Interviewer: The target is a bacterial cupin domain protein: MEETMNQELIEIKSCGEPGYHPLVYFGGWRVAFLNDTARFHLEQIREMQRHNTSDEVFLLIQGSCTLYVAAALESGIGEITAVELEPGRMYNVRKGVWHTHVTGPGAKIAIIEDADVSPDNSELISVDPRALYEAQNRENGGGAGNALPTQNGE
The starting nanobody is: EVQLVESGGGLVQPGGSLRLSCAASGFDLSLATMYWVRQAPGKGLEWVSEIGPRDGKTKYADSVEGRFTISRDNAKNTLYLQMNSLRPEDTAVYYCAKFDPVDWPPENRYGSRGQGTLVTVSS

Predicted complex (target, then binder):
Amino acid sequence: MEETMNQELIEIKSCGEPGYHPLVYFGGWRVAFLNDTARFHLEQIREMQRHNTSDEVFLLIQGSCTLYVAAALESGIGEITAVELEPGRMYNVRKGVWHTHVTGPGAKIAIIEDADVSPDNSELISVDPRALYEAQNRENGGGAGNALPTQNGE
Amino acid sequence: EVQLVESGGGLVQPGGSLRLSCAASGFDLSLATMYWVRQAPGKGLEWVSEIGPRDGKTKYADSVEGRFTISRDNAKNTLYLQMNSLRPEDTAVYYCAKFDPVDWPPENRYGSRGQGTLVTVSS
Repeated sequence: MEETMNQELIEIKSCGEPGYHPLVYFGGWRVAFLNDTARFHLEQIREMQRHNTSDEVFLLIQGSCTLYVAAALESGIGEITAVELEPGRMYNVRKGVWHTHVTGPGAKIAIIEDADVSPDNSELISVDPRALYEAQNRENGGGAGNALPTQNGE
Repeated sequence: EVQLVESGGGLVQPGGSLRLSCAASGFDLSLATMYWVRQAPGKGLEWVSEIGPRDGKTKYADSVEGRFTISRDNAKNTLYLQMNSLRPEDTAVYYCAKFDPVDWPPENRYGSRGQGTLVTVSS
């Protein structure tokens, strides 16, 4: 709130609250922060999403984040690929690509996307978090990146 | 943590008016796309109205346009739905919702929503 009162020459925005927070809008795009919360931990993931009208850029600011991406097939979802974000690199998830993200403690990611992303132009597909874990192991050469989901009540 | 609390529902006669409120916490309401949705007895969720971030561009379902007005008070972080000329078919539980394209559970097509407030339009 205070930062939205910054001078009319420059808009300054920040947000430390858990979850997704759009902060800056202009024209047809927006920039949001994605801040770590329990729902973004591997064992909580049950879906992947796709946005059928736009790309979505991820930029890691702090902490850790793994993107999971897969092609959309007539039969459902293609092979899931895990991408560990590195600081200073932009990761553009292409229009129509199934994706989700897993954050580590204290993670903050900037997301640049179309301002009109909505349920009307987006889809969800069910996924077992063990498939995400397996995808991460393939990319890391068999080392664990995130917590392995358990069968006990999860 | 995002929290939404709806209030202001009640029993009203046809032709009457109600104003619903949605108190928001855990995010800046003025920077989110916000919805009013409703669920009539035995029916699925129906989109009613939308207000966009910043400039607050509004949209309405055909069934309510001209009768309902969505608005917000950014200082109070509160969303409103003014409902005029109410009809029996407006009877429903009304929910406000915050759309979150990256935290979007399957059961909540319109994002996070509160517990709802019941509006009954009956003579």
Where do they meet?

Designer: Every structure and outcome here is computed, so it reflects a model's estimate of binding and no measurement. Numbering runs sequentially along each chain, without an antibody scheme. The binder's CDR1 and CDR2 loops rest near target Y25. Its CDR3 covers target Y20, R39, F40 and H101, plus the stretch from V117 to L124.

Interviewer: What happens with V to K at binder position 102?

Designer: Predicted affinity rises, and this variant becomes the running best. The CDR3 valine touches target Y20 and H101. Lysine keeps both and adds contact with target F40, a backbone hydrogen bond to R39 and a salt bridge to E56. Its long chain probably suits these aromatic surroundings while carrying a positive charge to the acid.

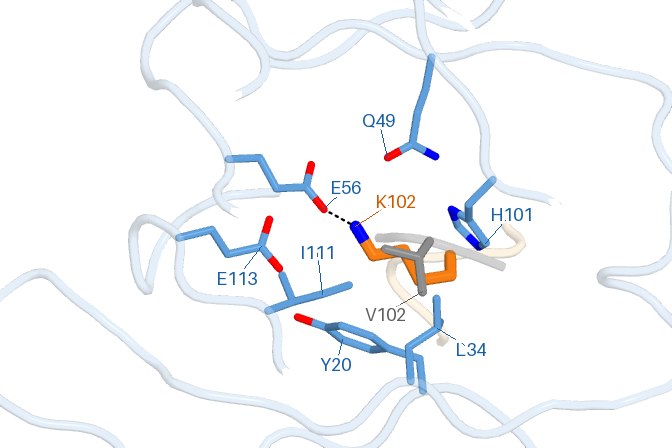
V to K at position 102, with the old side chain gray, the new one orange, and target residues including Y20, E56 and H101 blue. Dashes in these pictures mark polar contacts in a single prediction; only those that persist from model to model count as bonds in the text.

Interviewer: With K102 kept, what about P to T at position 105?

Designer: The prediction hardly moves, so proline stays. It only grazes target E47 and L124, and threonine grazes L124, which suggests this CDR3 side chain contributes little directly.

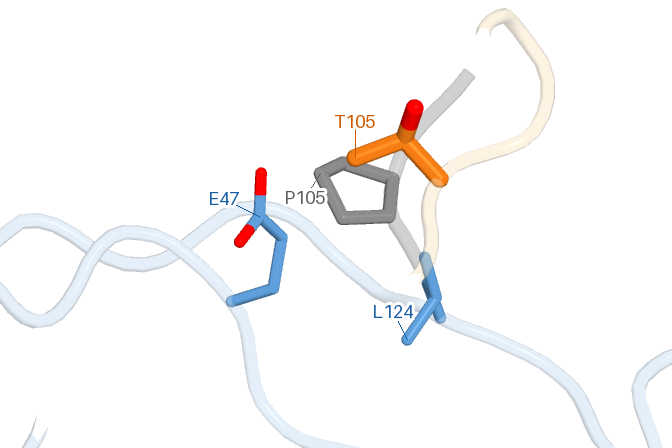
P to T at position 105, beside target E47 and L124.

Interviewer: And P to V at position 53?

Designer: That variant comes out far behind in the prediction. Either residue lies against target Y25 from CDR2, but binder R54 loses its salt bridge to target E11, and binder K102 its hydrogen bond to target R39. Proline's rigid ring may help set the loop's shape.

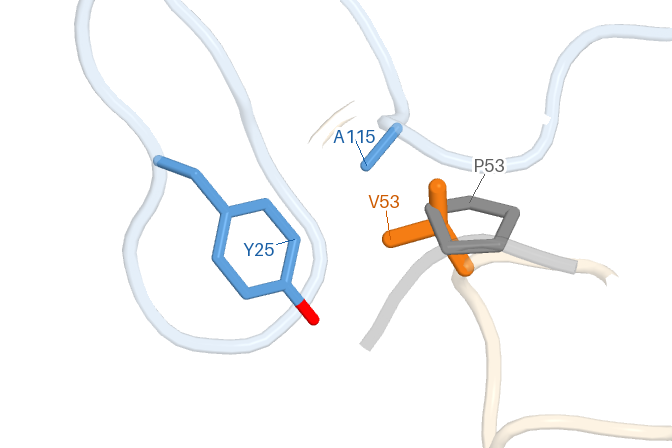
P to V at position 53, near target Y25 and A115, with the old binder laid onto the new pose.

Interviewer: How does D to Y at position 100 fare?

Designer: It is far less likely to bind, by the model. In the running best, this CDR3 aspartate forms a salt bridge with target R39. Tyrosine removes the charge and adds bulk, either of which could hurt, but the modelled complex is too uncertain to describe its contacts.

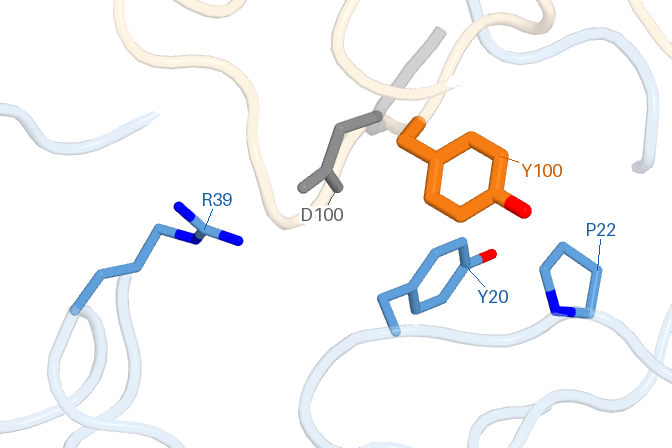
D to Y at position 100, with target Y20, P22 and R39.

Interviewer: Suppose A to Y at position 32 accompanies P to V at position 53?

Designer: The pair is about level with the running best in the prediction and is not kept. In CDR1, alanine has no steady partner, whereas tyrosine rests on target P22. Valine still meets target Y25. Since the valine alone is so costly, the tyrosine appears to compensate.

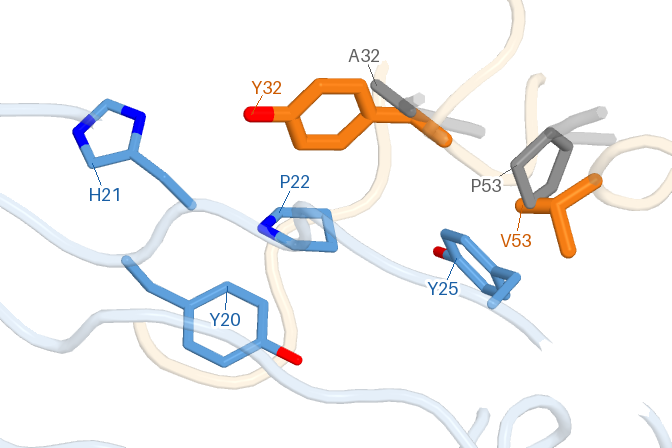
A to Y at position 32 and P to V at position 53, with target Y20, H21, P22 and Y25.

Interviewer: What about A to Y at position 32 with P to T at position 105?

Designer: This comes out ahead in the prediction, and both swaps join the running best. Tyrosine again adds contact with target P22, while threonine, like proline, only brushes target E47 and L124. A few contacts go, including binder D28's salt bridge to target K13. Threonine alone changes little, so the gain probably comes from the aromatic ring settling against the target's proline.

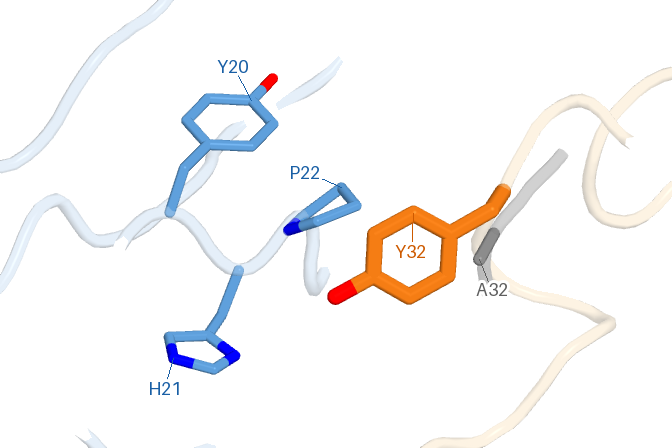
A to Y at position 32, beside target Y20, H21 and P22.

Interviewer: From there, L to F at position 31 and W to F at position 104?

Designer: Predicted affinity falls steeply. In CDR1, phenylalanine keeps leucine's contacts with target Y25 and adds K13, P22 and L23. In CDR3, the smaller ring keeps tryptophan's contacts with target P119, S122 and L124 and adds Q49. However, binder K102 and R109 lose hydrogen bonds to target Q49 and P119, respectively. Touching more residues need not mean a better fit, and neither swap can be blamed alone.

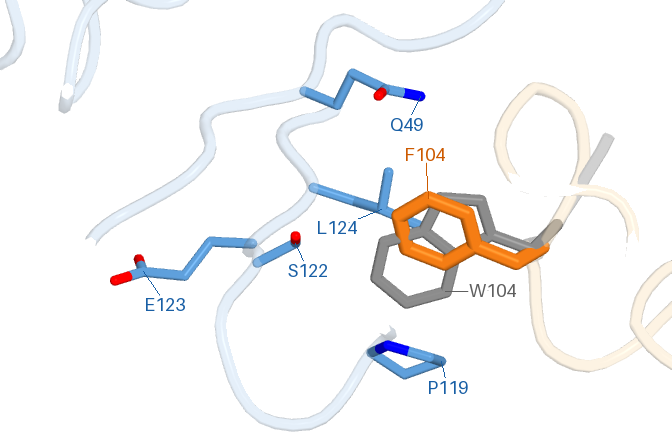
W to F at position 104, among target Q49, P119, S122, E123 and L124.

Interviewer: And L to F at position 31 with F to Y at position 99?

Designer: The model puts this variant far behind too. Binder F31 adds contact with target P22 and L23, and tyrosine in CDR3 lies on target S118 and P119 as phenylalanine does. Binder D100 leaves target Y20, and binder K102 loses its hydrogen bond to target R39. Suspicion falls on F31, common to both pairs, but it never appears alone.

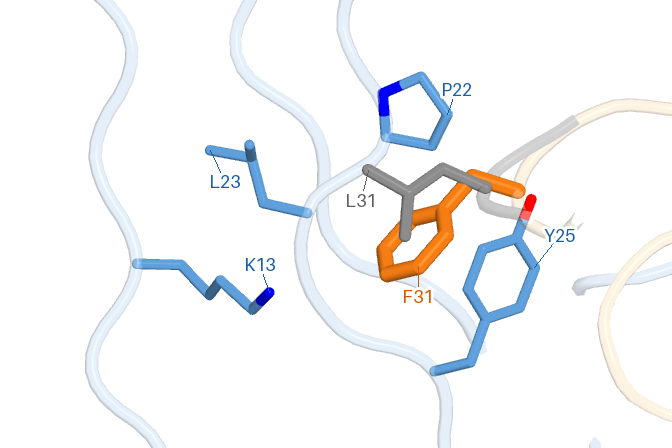
L to F at position 31, with target K13, P22, L23 and Y25.

Interviewer: What does Y to K at position 32 do?

Designer: It makes binding much less likely, by the model. Lysine still touches target P22 and even adds a hydrogen bond to the backbone of target Y20, though binder K102 loses its bond to target Q49. A flexible chain seems a poor substitute for a flat ring on that proline.

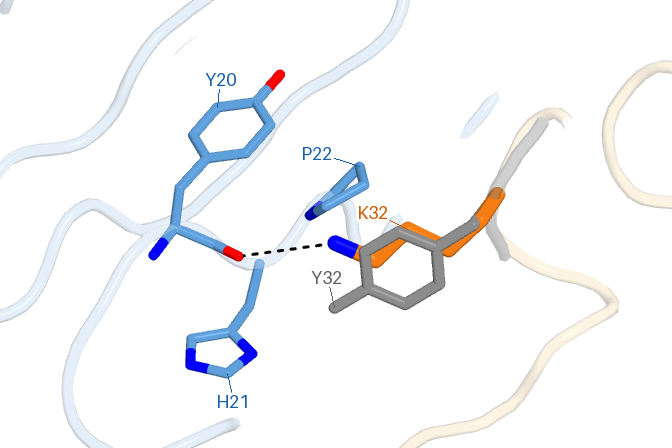
Y to K at position 32, near target Y20, H21 and P22.

Interviewer: How about D to Q at position 100?

Designer: Predicted affinity falls. Aspartate lies against target Y20 and pairs with target R39, while neutral glutamine holds no steady contact. Nearby, binder P101 and K102 lose backbone hydrogen bonds to target Q49 and R39, so the aspartate may steady this part of CDR3.

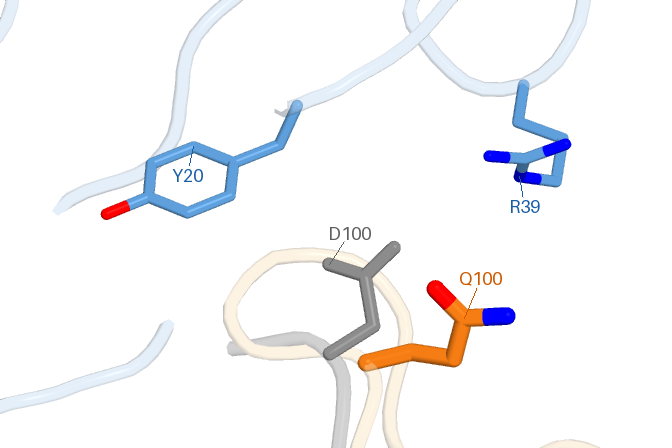
D to Q at position 100, with target Y20 and R39.

Interviewer: And F to T at position 99?

Designer: It lands far behind in the prediction. Phenylalanine covers target S118 and P119, but threonine makes no lasting contact, presumably because it is too short. New salt bridges elsewhere, including binder K59 with target D120, apparently cannot make up the loss.

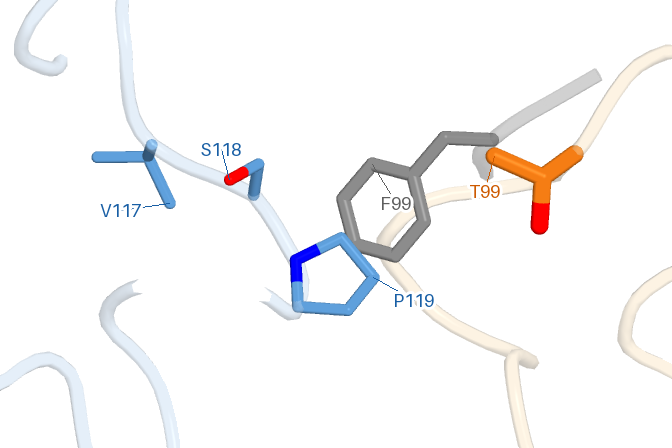
F to T at position 99, beside target V117, S118 and P119.

Interviewer: What comes of D to N at position 103?

Designer: Predicted affinity is essentially unchanged, and aspartate stays. Both side chains lie against target R39, with asparagine trading the salt bridge for a hydrogen bond. The charge at this CDR3 position looks dispensable when a polar contact remains.

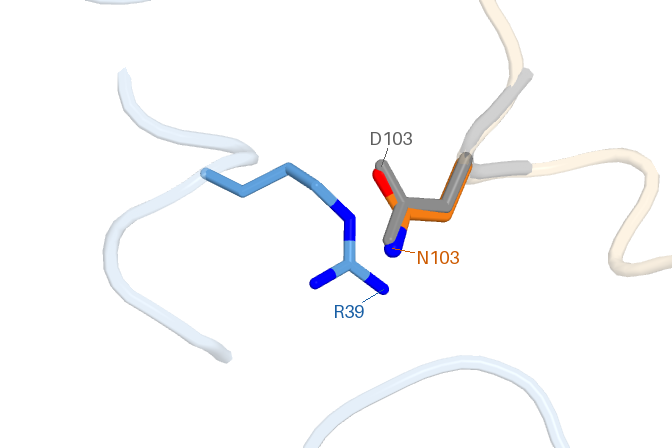
D to N at position 103, next to target R39.

Interviewer: What about F to A at position 99?

Designer: Expected affinity drops sharply. Alanine loses the ring's contacts with target S118 and P119, and the binder shifts on the target, with its D100 leaving target Y20. Taken with the threonine variant, this suggests that the ring helps seat CDR3.

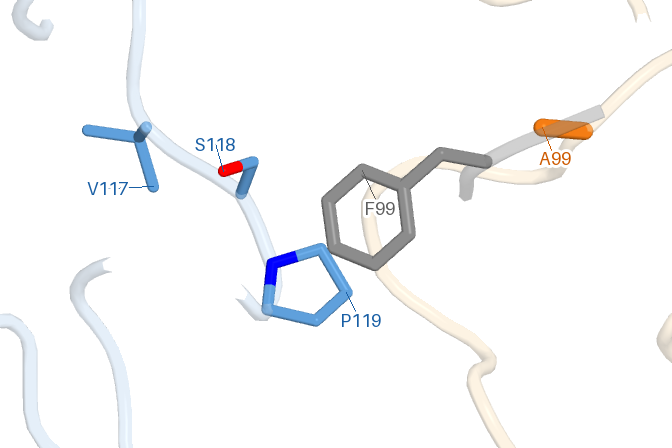
F to A at position 99, with target V117, S118 and P119.

Interviewer: And R to S at position 54?

Designer: This variant is more likely to bind, by the model, and becomes the running best. The CDR2 arginine forms a salt bridge with target E11 but also sits near the positive target K13. Serine gives up both while staying against target Y25, and binder L31 gains contact with target P22. Relief from repulsion or bulk may outweigh the lost bridge.

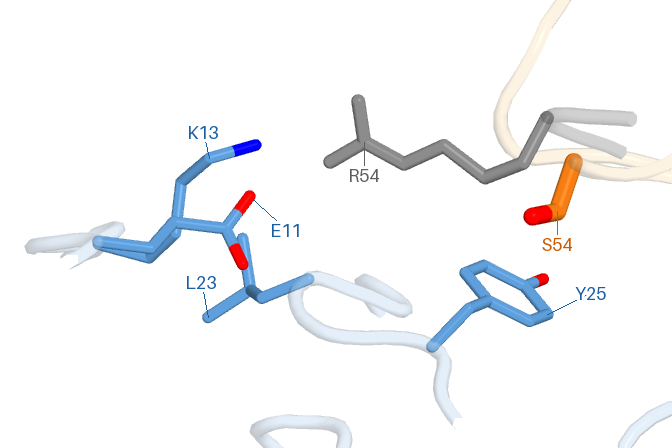
R to S at position 54, with target E11, K13, L23 and Y25.

Interviewer: With S54 in place, what of D to E at position 100 and D to I at position 103?

Designer: Together they come out behind in the prediction. Glutamate keeps the charge yet loses aspartate's contacts with target Y20 and R39. Isoleucine touches target R39 and makes a backbone hydrogen bond to it, but cannot form a salt bridge. Both bridges to that arginine are therefore gone, a plausible cause, though each swap's share is unknown.

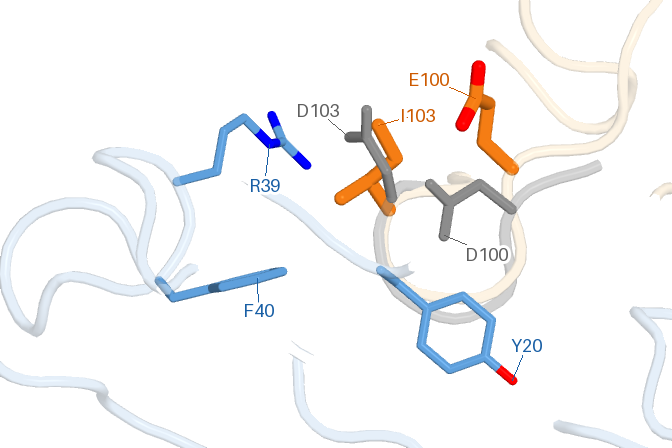
D to E at position 100 and D to I at position 103, near target Y20, R39 and F40.

Interviewer: How does R to Y at position 109 compare?

Designer: Predicted affinity holds about steady, so arginine stays. Tyrosine preserves this CDR3 position's contact with target P119 but drops the hydrogen bond to its backbone and the salt bridge to target D120. Binder K59 picks up a bridge to that aspartate, which may compensate.

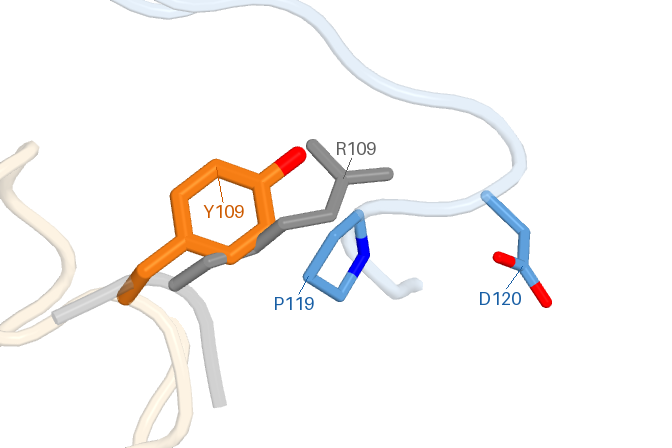
R to Y at position 109, beside target P119 and D120.

Interviewer: Which design is best overall?

Designer: The one carrying Y32, S54, K102 and T105. It comes out far ahead of the start in the prediction, with a confidently modelled interface: EVQLVESGGGLVQPGGSLRLSCAASGFDLSLYTMYWVRQAPGKGLEWVSEIGPSDGKTKYADSVEGRFTISRDNAKNTLYLQMNSLRPEDTAVYYCAKFDPKDWTPENRYGSRGQGTLVTVSS

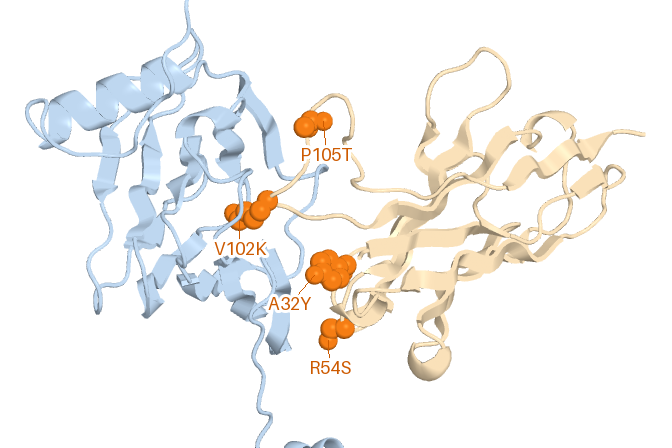
The whole final complex, with the target pale blue, the binder pale orange and side chains that differ from the start as orange spheres.

Interviewer: So what does this target want from a binder?

Designer: The predictions favor a CDR3 with a long, positive side chain at 102 reaching target E56, aspartate at 100 for target R39, and phenylalanine at 99 over target S118 and P119. In the other loops, they favor tyrosine at 32 on target P22, with proline at 53 and a small, neutral serine at 54 against target Y25. Binder positions 103, 105 and 109 tolerate asparagine, threonine and tyrosine, respectively. Binder L31 and W104 are best retained, though that evidence comes only from paired swaps. The predictions argue against small residues at 99, lysine at 32, valine at 53 and giving up the aspartate at 100.